Side-chain replacements in a minibinder against sterile alpha motif domain-containing protein 12-like

The target was sterile alpha motif domain-containing protein 12-like, from Clupeocephala.

Target sequence, possibly a single domain of the protein: MSLPKRVSLWTMEDVFDWVKEKHPYQKSVLQLAIVKHDISGPPLLMMGEHQLERMGVKGEHLQDILLDILRLRVQEKLENINIFSGEGFYSLLLKR

Starting minibinder sequence: PTEKERLQALRRESERAIRFLSALDAELAPEGGAARPLRIKIRINRAMKESLVETISQVIALL

Predicted complex (target, then binder):
């Protein structure tokens, strides 16, 4: 299979599939909101507790969903740092 | 190692890098305009690591 796709490049379909896999109890609520609000990877990464509540996520599931979104944020931030470093930041320092 | 242990190690490494980048930025301050492009890149790298540390701390708080 191909390399893991950056979350910031996820389409609405990718977000849809992620919800189905990770949060089956909230699948219907989240999938409806994803379609209604055109939620792709970038909007997903920005979602917090308040946005999840507005979408109808029950309090007993809020923390689990928020935790998974935060895990995606860590993953994306690490990839940004890796890309930044690969674009020659360290080679610039070493040449000095 | 557990997820928490991996995140704690990553946070420690990131905090060490933040300290290094802060010290490097301070060393370049007397260079003035000649060092400006490099100082900008240092500050961007530092900000990215600070953002990562904050997010890791939020994850750990929920674990």
């Amino acid at each position: 299979m191909s390399l893991p796709k950056r979350v910031s490049l996820w389409t609405m379909e990718d977000v849809f599939d992620w919800v189905k896999e990770k949060h089956p109890y909230q699948k219907s609520v989240l999938q409806l909101a994803i379609v209604k609000h055109d939620i792709s990877g970038p909007p997903l990464l920005m979602m917090g507790e308040h946005q999840l509540e507005r979408m109808g996520v029950k309090g007993e599931h809020l923390q689990d969903i928020l935790l998974d979104i935060l895990r995606l944020r860590v993953q994306e931030k690490l990839e940004n740092i890796n890309i930044f470093s690969g674009e020659g930041f360290y080679s610039l320092l070493l040449k000095r | 190692p557990t997820e928490k242990e991996r995140l704690q190690a990553l946070r420690r490494e990131s905090e060490r890098a933040i300290r290094f980048l802060s010290a490097l930025d301070a060393e370049l301050a007397p260079e003035g305009g000649a060092a400006r492009p490099l100082r900008i890149k240092i500050r961007i790298n530092r900000a990215m690591k600070e953002s990562l540390v904050e997010t890791i701390s939020q994850v750990i708080a929920l674990l």

All structures here were computed, and every statement about binding was inferred from them, with nothing measured.

Introduced into the starting design, V59Y produced a predicted loss in binding. Val59, in the binder's second helix, had rested against target Leu70. The tyrosine mutant could not be placed reliably on the target, so its contacts were unknown, though a large ring may have been too much for a site that held a small aliphatic side chain. The start remained the working design, the one on which the next mutant was built.

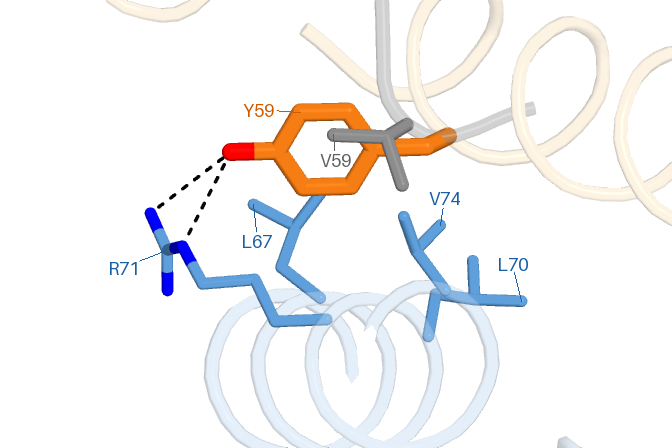
V59Y is shown near target Leu67, Leu70, Arg71 and Val74, with the old side chain gray, the new one orange and target residues blue. Each close-up shows one of several predicted models, with close polar atoms joined by dashes; the text goes by what most predictions agree on, which may be fewer bonds.

S51W appeared strongly detrimental to predicted binding. Ser51, in the binder's second helix, had formed a hydrogen bond with target Lys77, and with tryptophan there no trustworthy arrangement of the complex emerged. Losing the hydroxyl and adding so much bulk were both plausible causes. Serine stayed.

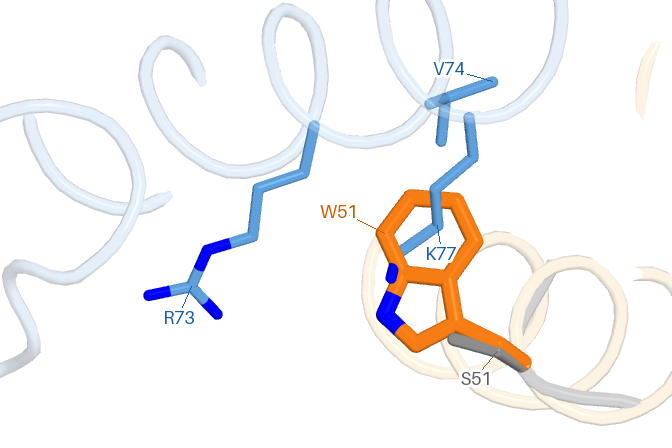
S51W is shown laid onto the earlier design's pose, beside target Arg73, Val74 and Lys77.

The modelled interaction between the target and the A17M mutant benefited. Ala17, in the binder's first helix, had made no consistent contact, whereas methionine reached target Tyr90. Binder Leu62 also gained contact with target Leu66. Methionine is long and flexible and sits well against aromatic rings, so it probably spanned a gap that alanine could not. This mutant became the working design.

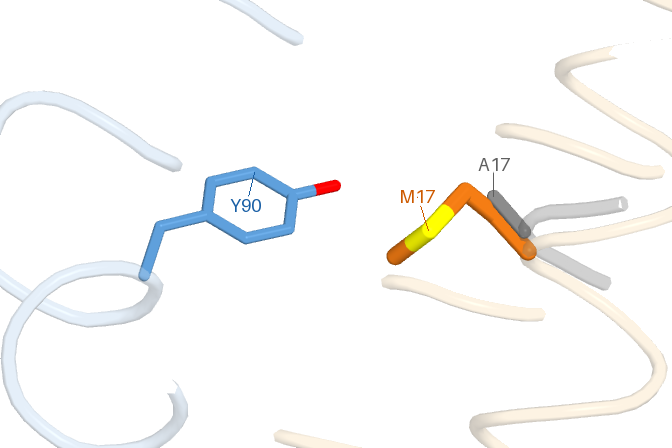
A17M is shown with target Tyr90.

Carrying L63K, the binder was predicted to bind far worse than the working design. Leu63, in the loop ending the binder, had lain against target Leu67. Lysine kept that contact but brought its positive charge close to target Arg71, which suggested repulsion as the cause. Elsewhere, binder Val59 gained contact with target Leu67, and binder Thr55 lost touch with target Arg73. The replacement was dropped.

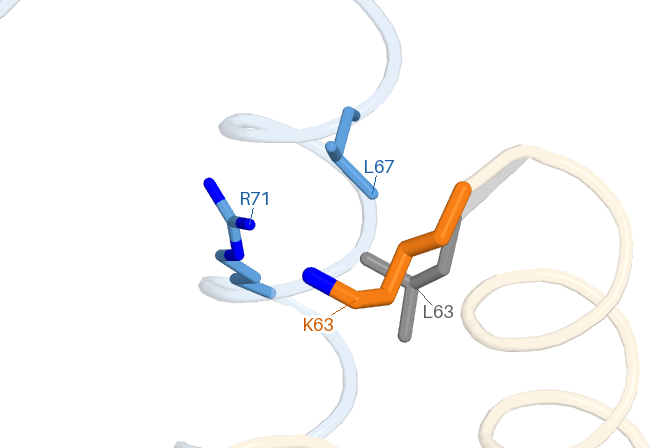
L63K is shown with target Leu67 and Arg71.

In the working design, K49G produced a loss in computed binding. Binder Lys49 had only grazed target Ile81 and Tyr90, and glycine kept just the faint contact with Ile81. Such marginal contacts explained little. Glycine makes a backbone more flexible and may have destabilized the second helix. Lysine was retained.

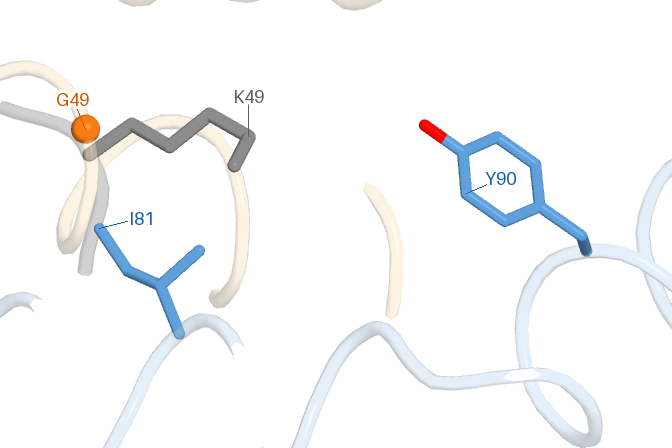
K49G is shown with target Ile81 and Tyr90.

N45L appeared beneficial to predicted binding. Asn45, in the binder's second helix, had sat against target Phe84 and Phe89, and leucine met the same rings. Binder Lys41 also gained contact with target Phe84, as did binder Lys49 with target Ile81. With the partners at position 45 unchanged, the likely advantage was chemical: phenyl rings offer a polar amide little in return for the water it gives up, while they suit a hydrocarbon side chain. N45L joined A17M in the working design.

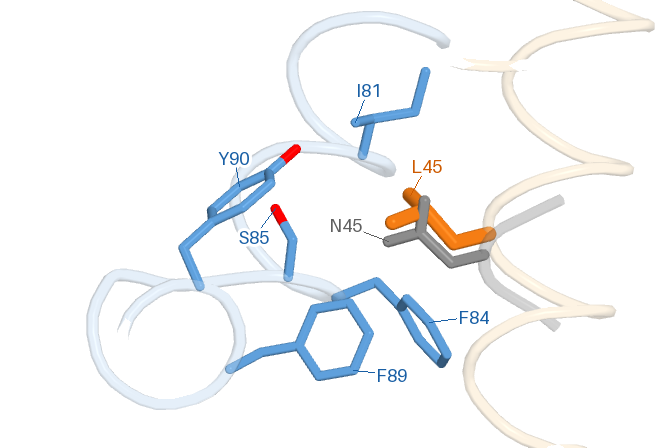
N45L is shown among target Ile81, Phe84, Ser85, Phe89 and Tyr90.

With T55D and V59L together, the modelled interaction was essentially unaffected. Binder Thr55 had touched target Arg73, Val74 and Lys77, and aspartate gave up Val74 while forming salt bridges with Arg73 and Lys77. At binder position 59, leucine kept valine's contacts with target Leu67 and Leu70 and added Arg71. Binder Leu45 also met target Ser85. Salt bridges must repay the cost of stripping water from their charges, which may be why they brought no net gain, although the replacements could also have offset each other. Neither was kept.

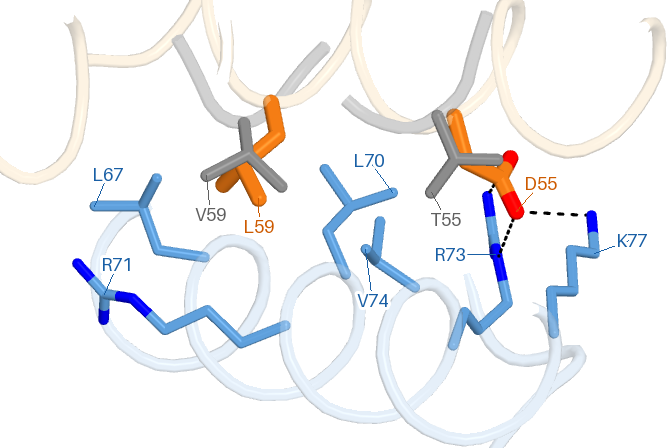
T55D and V59L are shown with target Leu67, Leu70, Arg71, Arg73, Val74 and Lys77.

Carrying L10D and L21M, the binder was expected to bind much like the working design. In the binder's first helix, Leu10 had leaned on target Leu78, and Leu21 had just brushed target Leu93. Neither new side chain held a regular contact, while binder Phe20 came against target Leu93. Either the lost contacts mattered little or the new one made up for them. The working design was unchanged.

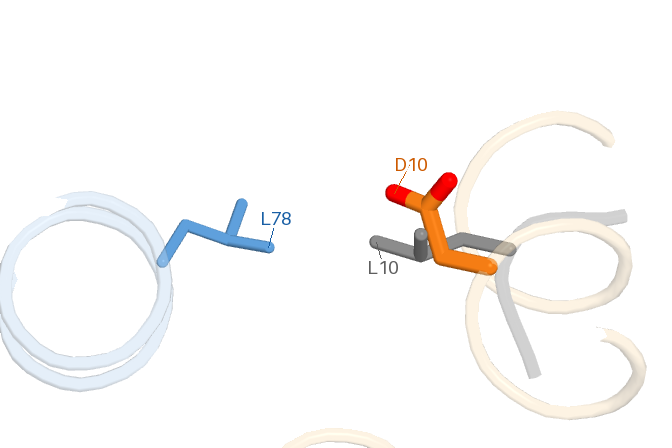
L10D is shown with target Leu78.

Introduced into the working design, L21P produced no net change in predicted binding. The slight contact between binder Leu21 and target Leu93 disappeared, and binder Leu45 picked up target Ser85. Position 21 thus seemed to contribute little to the interface. Proline usually disrupts a helix, however, and the contacts did not explain why it was tolerated. It was not carried forward.

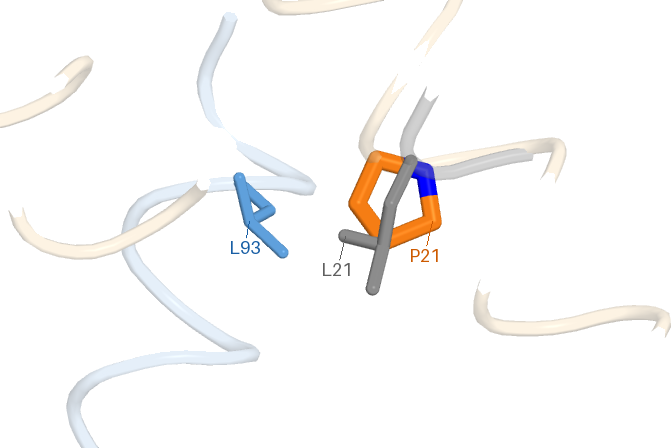
L21P is shown with target Leu93.

R43N appeared inconsequential for computed binding. Neither arginine nor asparagine at this position in the binder's second helix engaged the target consistently, which probably explained why removing the charge mattered so little. Binder Leu45 again met target Ser85, again without a net benefit. Arginine stayed.

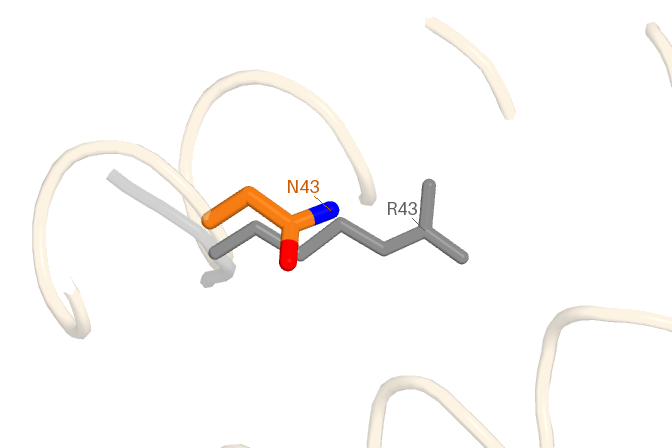
R43N is shown with no target residue near enough to be drawn.

The predicted interaction between the target and the I42E mutant suffered. Binder Ile42 had only skimmed target Leu93, and glutamate found no lasting partner, but the changes spread further. Binder Glu3 lost its salt bridge with target Arg71, binder Leu10 moved from target Leu78 to Leu67 and Arg71, and binder Lys49 left target Ile81. Binder Thr55 gained a hydrogen bond to target Lys77. A charge at the edge of a hydrophobic patch may have unsettled the way the helices sat, and the replacement was set aside.

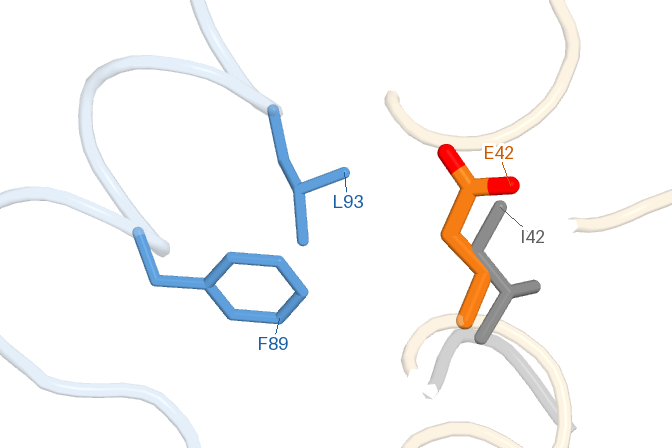
I42E is shown with target Phe89 and Leu93.

Carrying L62Q, the binder was modelled as binding far worse than the working design. Leu62, at the end of the binder's second helix, had nestled against target Leu66 and Leu67. Glutamine made only glancing contact with target Gln63, Leu67 and Leu70. Since the two side chains are similar in size, the loss pointed to a need for hydrophobic character here. Leucine stayed.

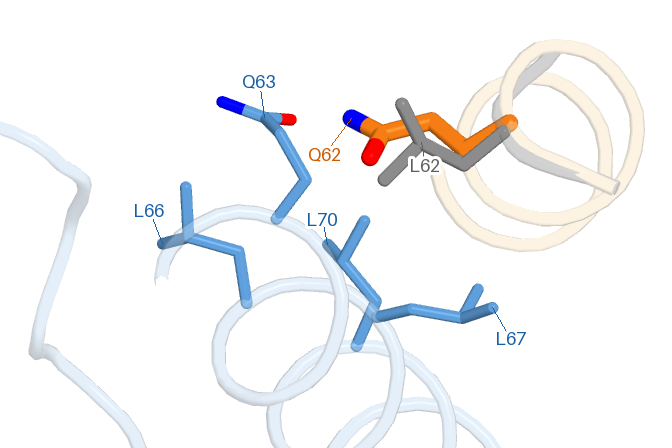
L62Q is shown with target Gln63, Leu66, Leu67 and Leu70.

Introduced together, L10M and L45P produced a predicted loss in binding. The binder shifted on the target. Its Met10 touched target Leu67 and Arg71 in place of Leu78, and its Pro45 kept target Phe84 but lost Phe89. Binder Lys41 left both rings, and the salt bridge from binder Glu3 to target Arg71 broke. Meanwhile binder Met17 gained target Leu78, and binder Phe20 gained target Leu92 and Leu93. Proline may have distorted the second helix, but its effect could not be separated from that of methionine. Both were dropped.

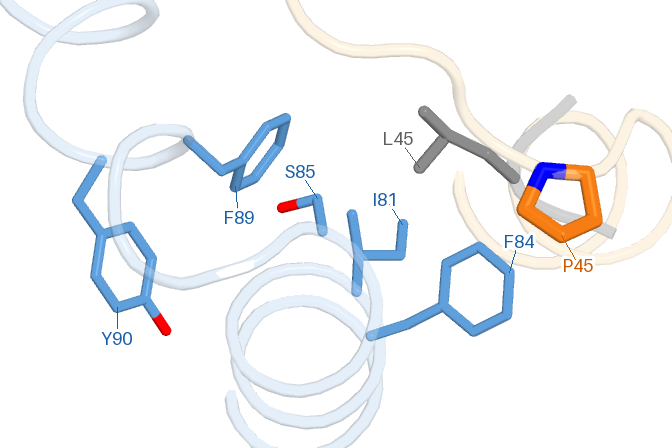
L45P is shown among target Ile81, Phe84, Ser85, Phe89 and Tyr90.

L62H appeared detrimental to modelled binding. Where binder Leu62 had met target Leu66 and Leu67, histidine lay against target Leu67 and Leu70 and formed a hydrogen bond with target Gln63. These firmer contacts may explain why the loss was milder than with glutamine, yet neither polar residue preserved the contact with target Leu66. Leucine was again retained.

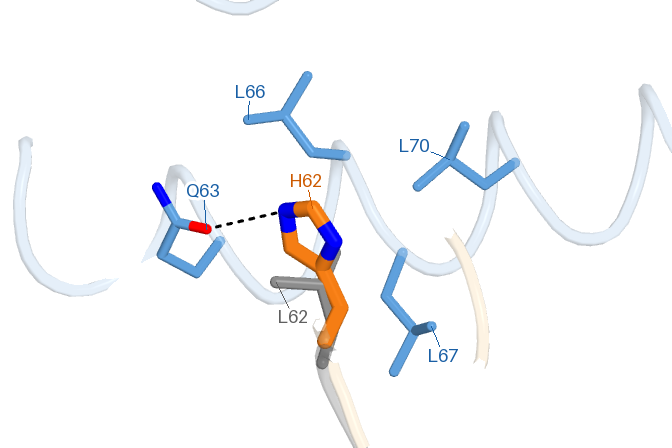
L62H is shown with target Gln63, Leu66, Leu67 and Leu70.

The computed interaction between the target and the K41E mutant suffered greatly. Binder Lys41 had lain along target Phe84 and Phe89, and glutamate touched both as well, so the contacts alone did not explain the result. One possibility was that the electron-rich faces of the rings favored lysine's long chain and positive charge over a shorter, negative side chain. The mutant was discarded.

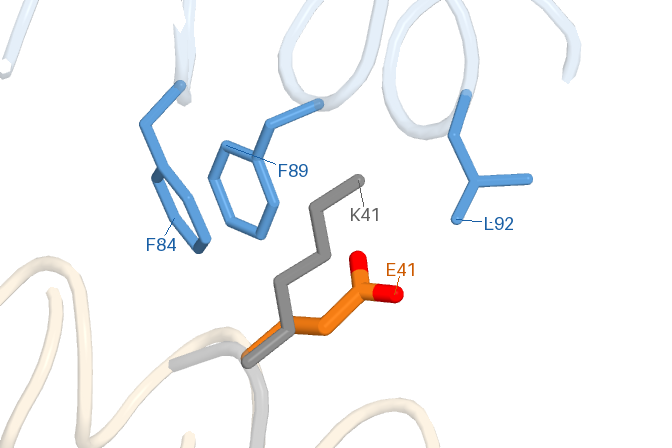
K41E is shown with target Phe84, Phe89 and Leu92.

Carrying L52F, the binder was predicted to bind much worse than the working design. Leu52, in the middle of the binder's second helix, had fitted among target Val74, Leu78 and Ile81, and phenylalanine had the same neighbors. Binder Leu10 lost target Leu78, while binder Leu45 gained target Ser85. Both side chains are hydrophobic, so the larger, flat ring was probably a poorer match in shape. Leucine was kept.

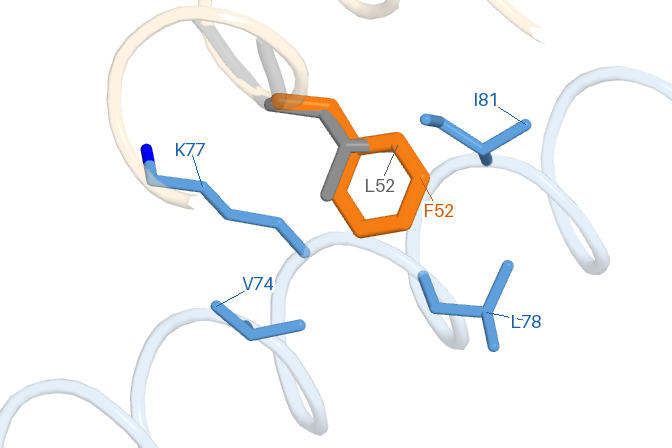
L52F is shown with target Val74, Lys77, Leu78 and Ile81.

Introduced together, L7F and L24A produced a predicted gain in binding. In the binder's first helix, Leu7 had scarcely reached target Val74, whereas phenylalanine settled against it. Alanine gave up the contact between binder Leu24 and target Leu93, but binder Phe20 and Leu38 now met that residue, and Leu38 also met target Phe89. The ring may have filled a space while alanine made room for its neighbors, though neither replacement was tested alone. Both entered the working design.

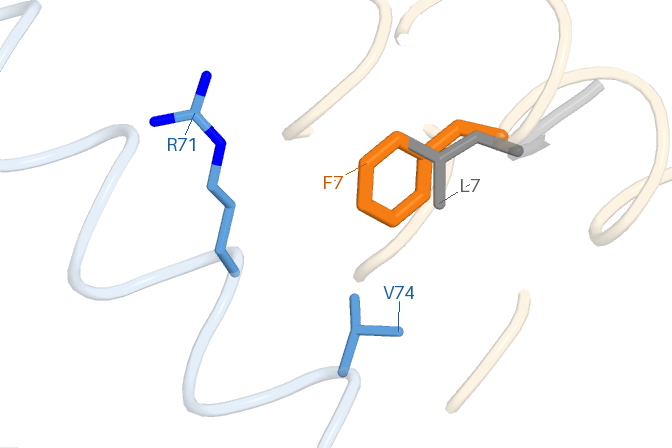
L7F is shown with target Arg71 and Val74.

L52E appeared detrimental to predicted binding. Glutamate kept binder Leu52's contacts with target Leu78 and Ile81 but lost Val74, while binder Phe20 gained target Tyr90. Placing a charge among aliphatic side chains was probably costly. Together with the larger loss from phenylalanine, this suggested that position 52 needed both a nonpolar surface and a suitable shape. The replacement was not kept.

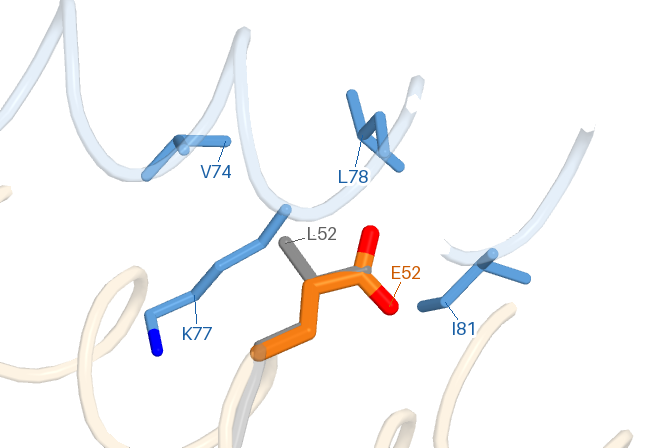
L52E is shown with target Val74, Lys77, Leu78 and Ile81.

The best design of the series carried L7F, A17M, L24A and N45L. It was predicted to bind far better than the start, and its interface was modelled with confidence.

Its sequence was: PTEKERFQALRRESERMIRFLSAADAELAPEGGAARPLRIKIRILRAMKESLVETISQVIALL

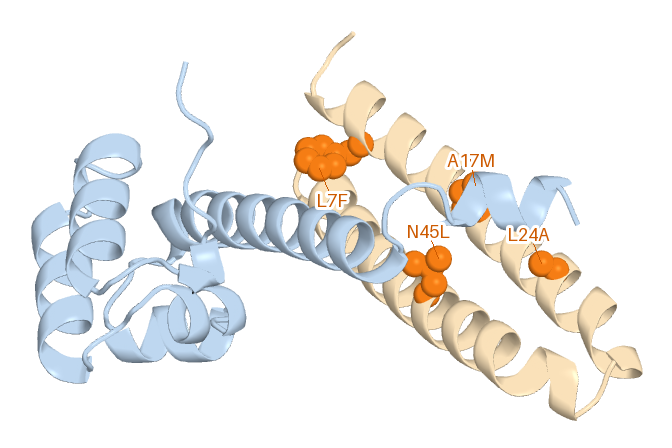
The whole final complex is shown with the target pale blue, the binder pale orange and the side chains that differ from the start as orange spheres.

The predictions favored a binder that covered the target's long, helical and largely hydrophobic face, with the binder's second helix carrying most of the interface. On that helix they favored leucine at position 45 against target Phe84 and Phe89, at position 52 among target Val74, Leu78 and Ile81, and at position 62 against target Leu66 and Leu67. They also preferred lysine to glutamate at binder position 41 beside the target's phenylalanines, a small hydrogen-bonding serine at 51 facing target Lys77, and a modest aliphatic side chain at 59 by target Leu70. Binder Ile44, Met48, Ile56 and Gln58 made contact too, but were never varied. On the first helix, the predictions favored methionine at 17 reaching target Tyr90, and phenylalanine at 7 against target Val74 in combination with alanine at 24.

Binder positions 21 and 43 tolerated what was tried, and added salt bridges from position 55, tested only alongside V59L, brought no net predicted gain. The predictions argued against large aromatic rings at binder positions 51, 52 and 59, negative charge at 41, 42 and 52, polar side chains at 62, and positive charge at 63 near target Arg71. They also disfavored residues that tend to weaken the second helix, namely glycine at 49 and, less certainly, proline at 45.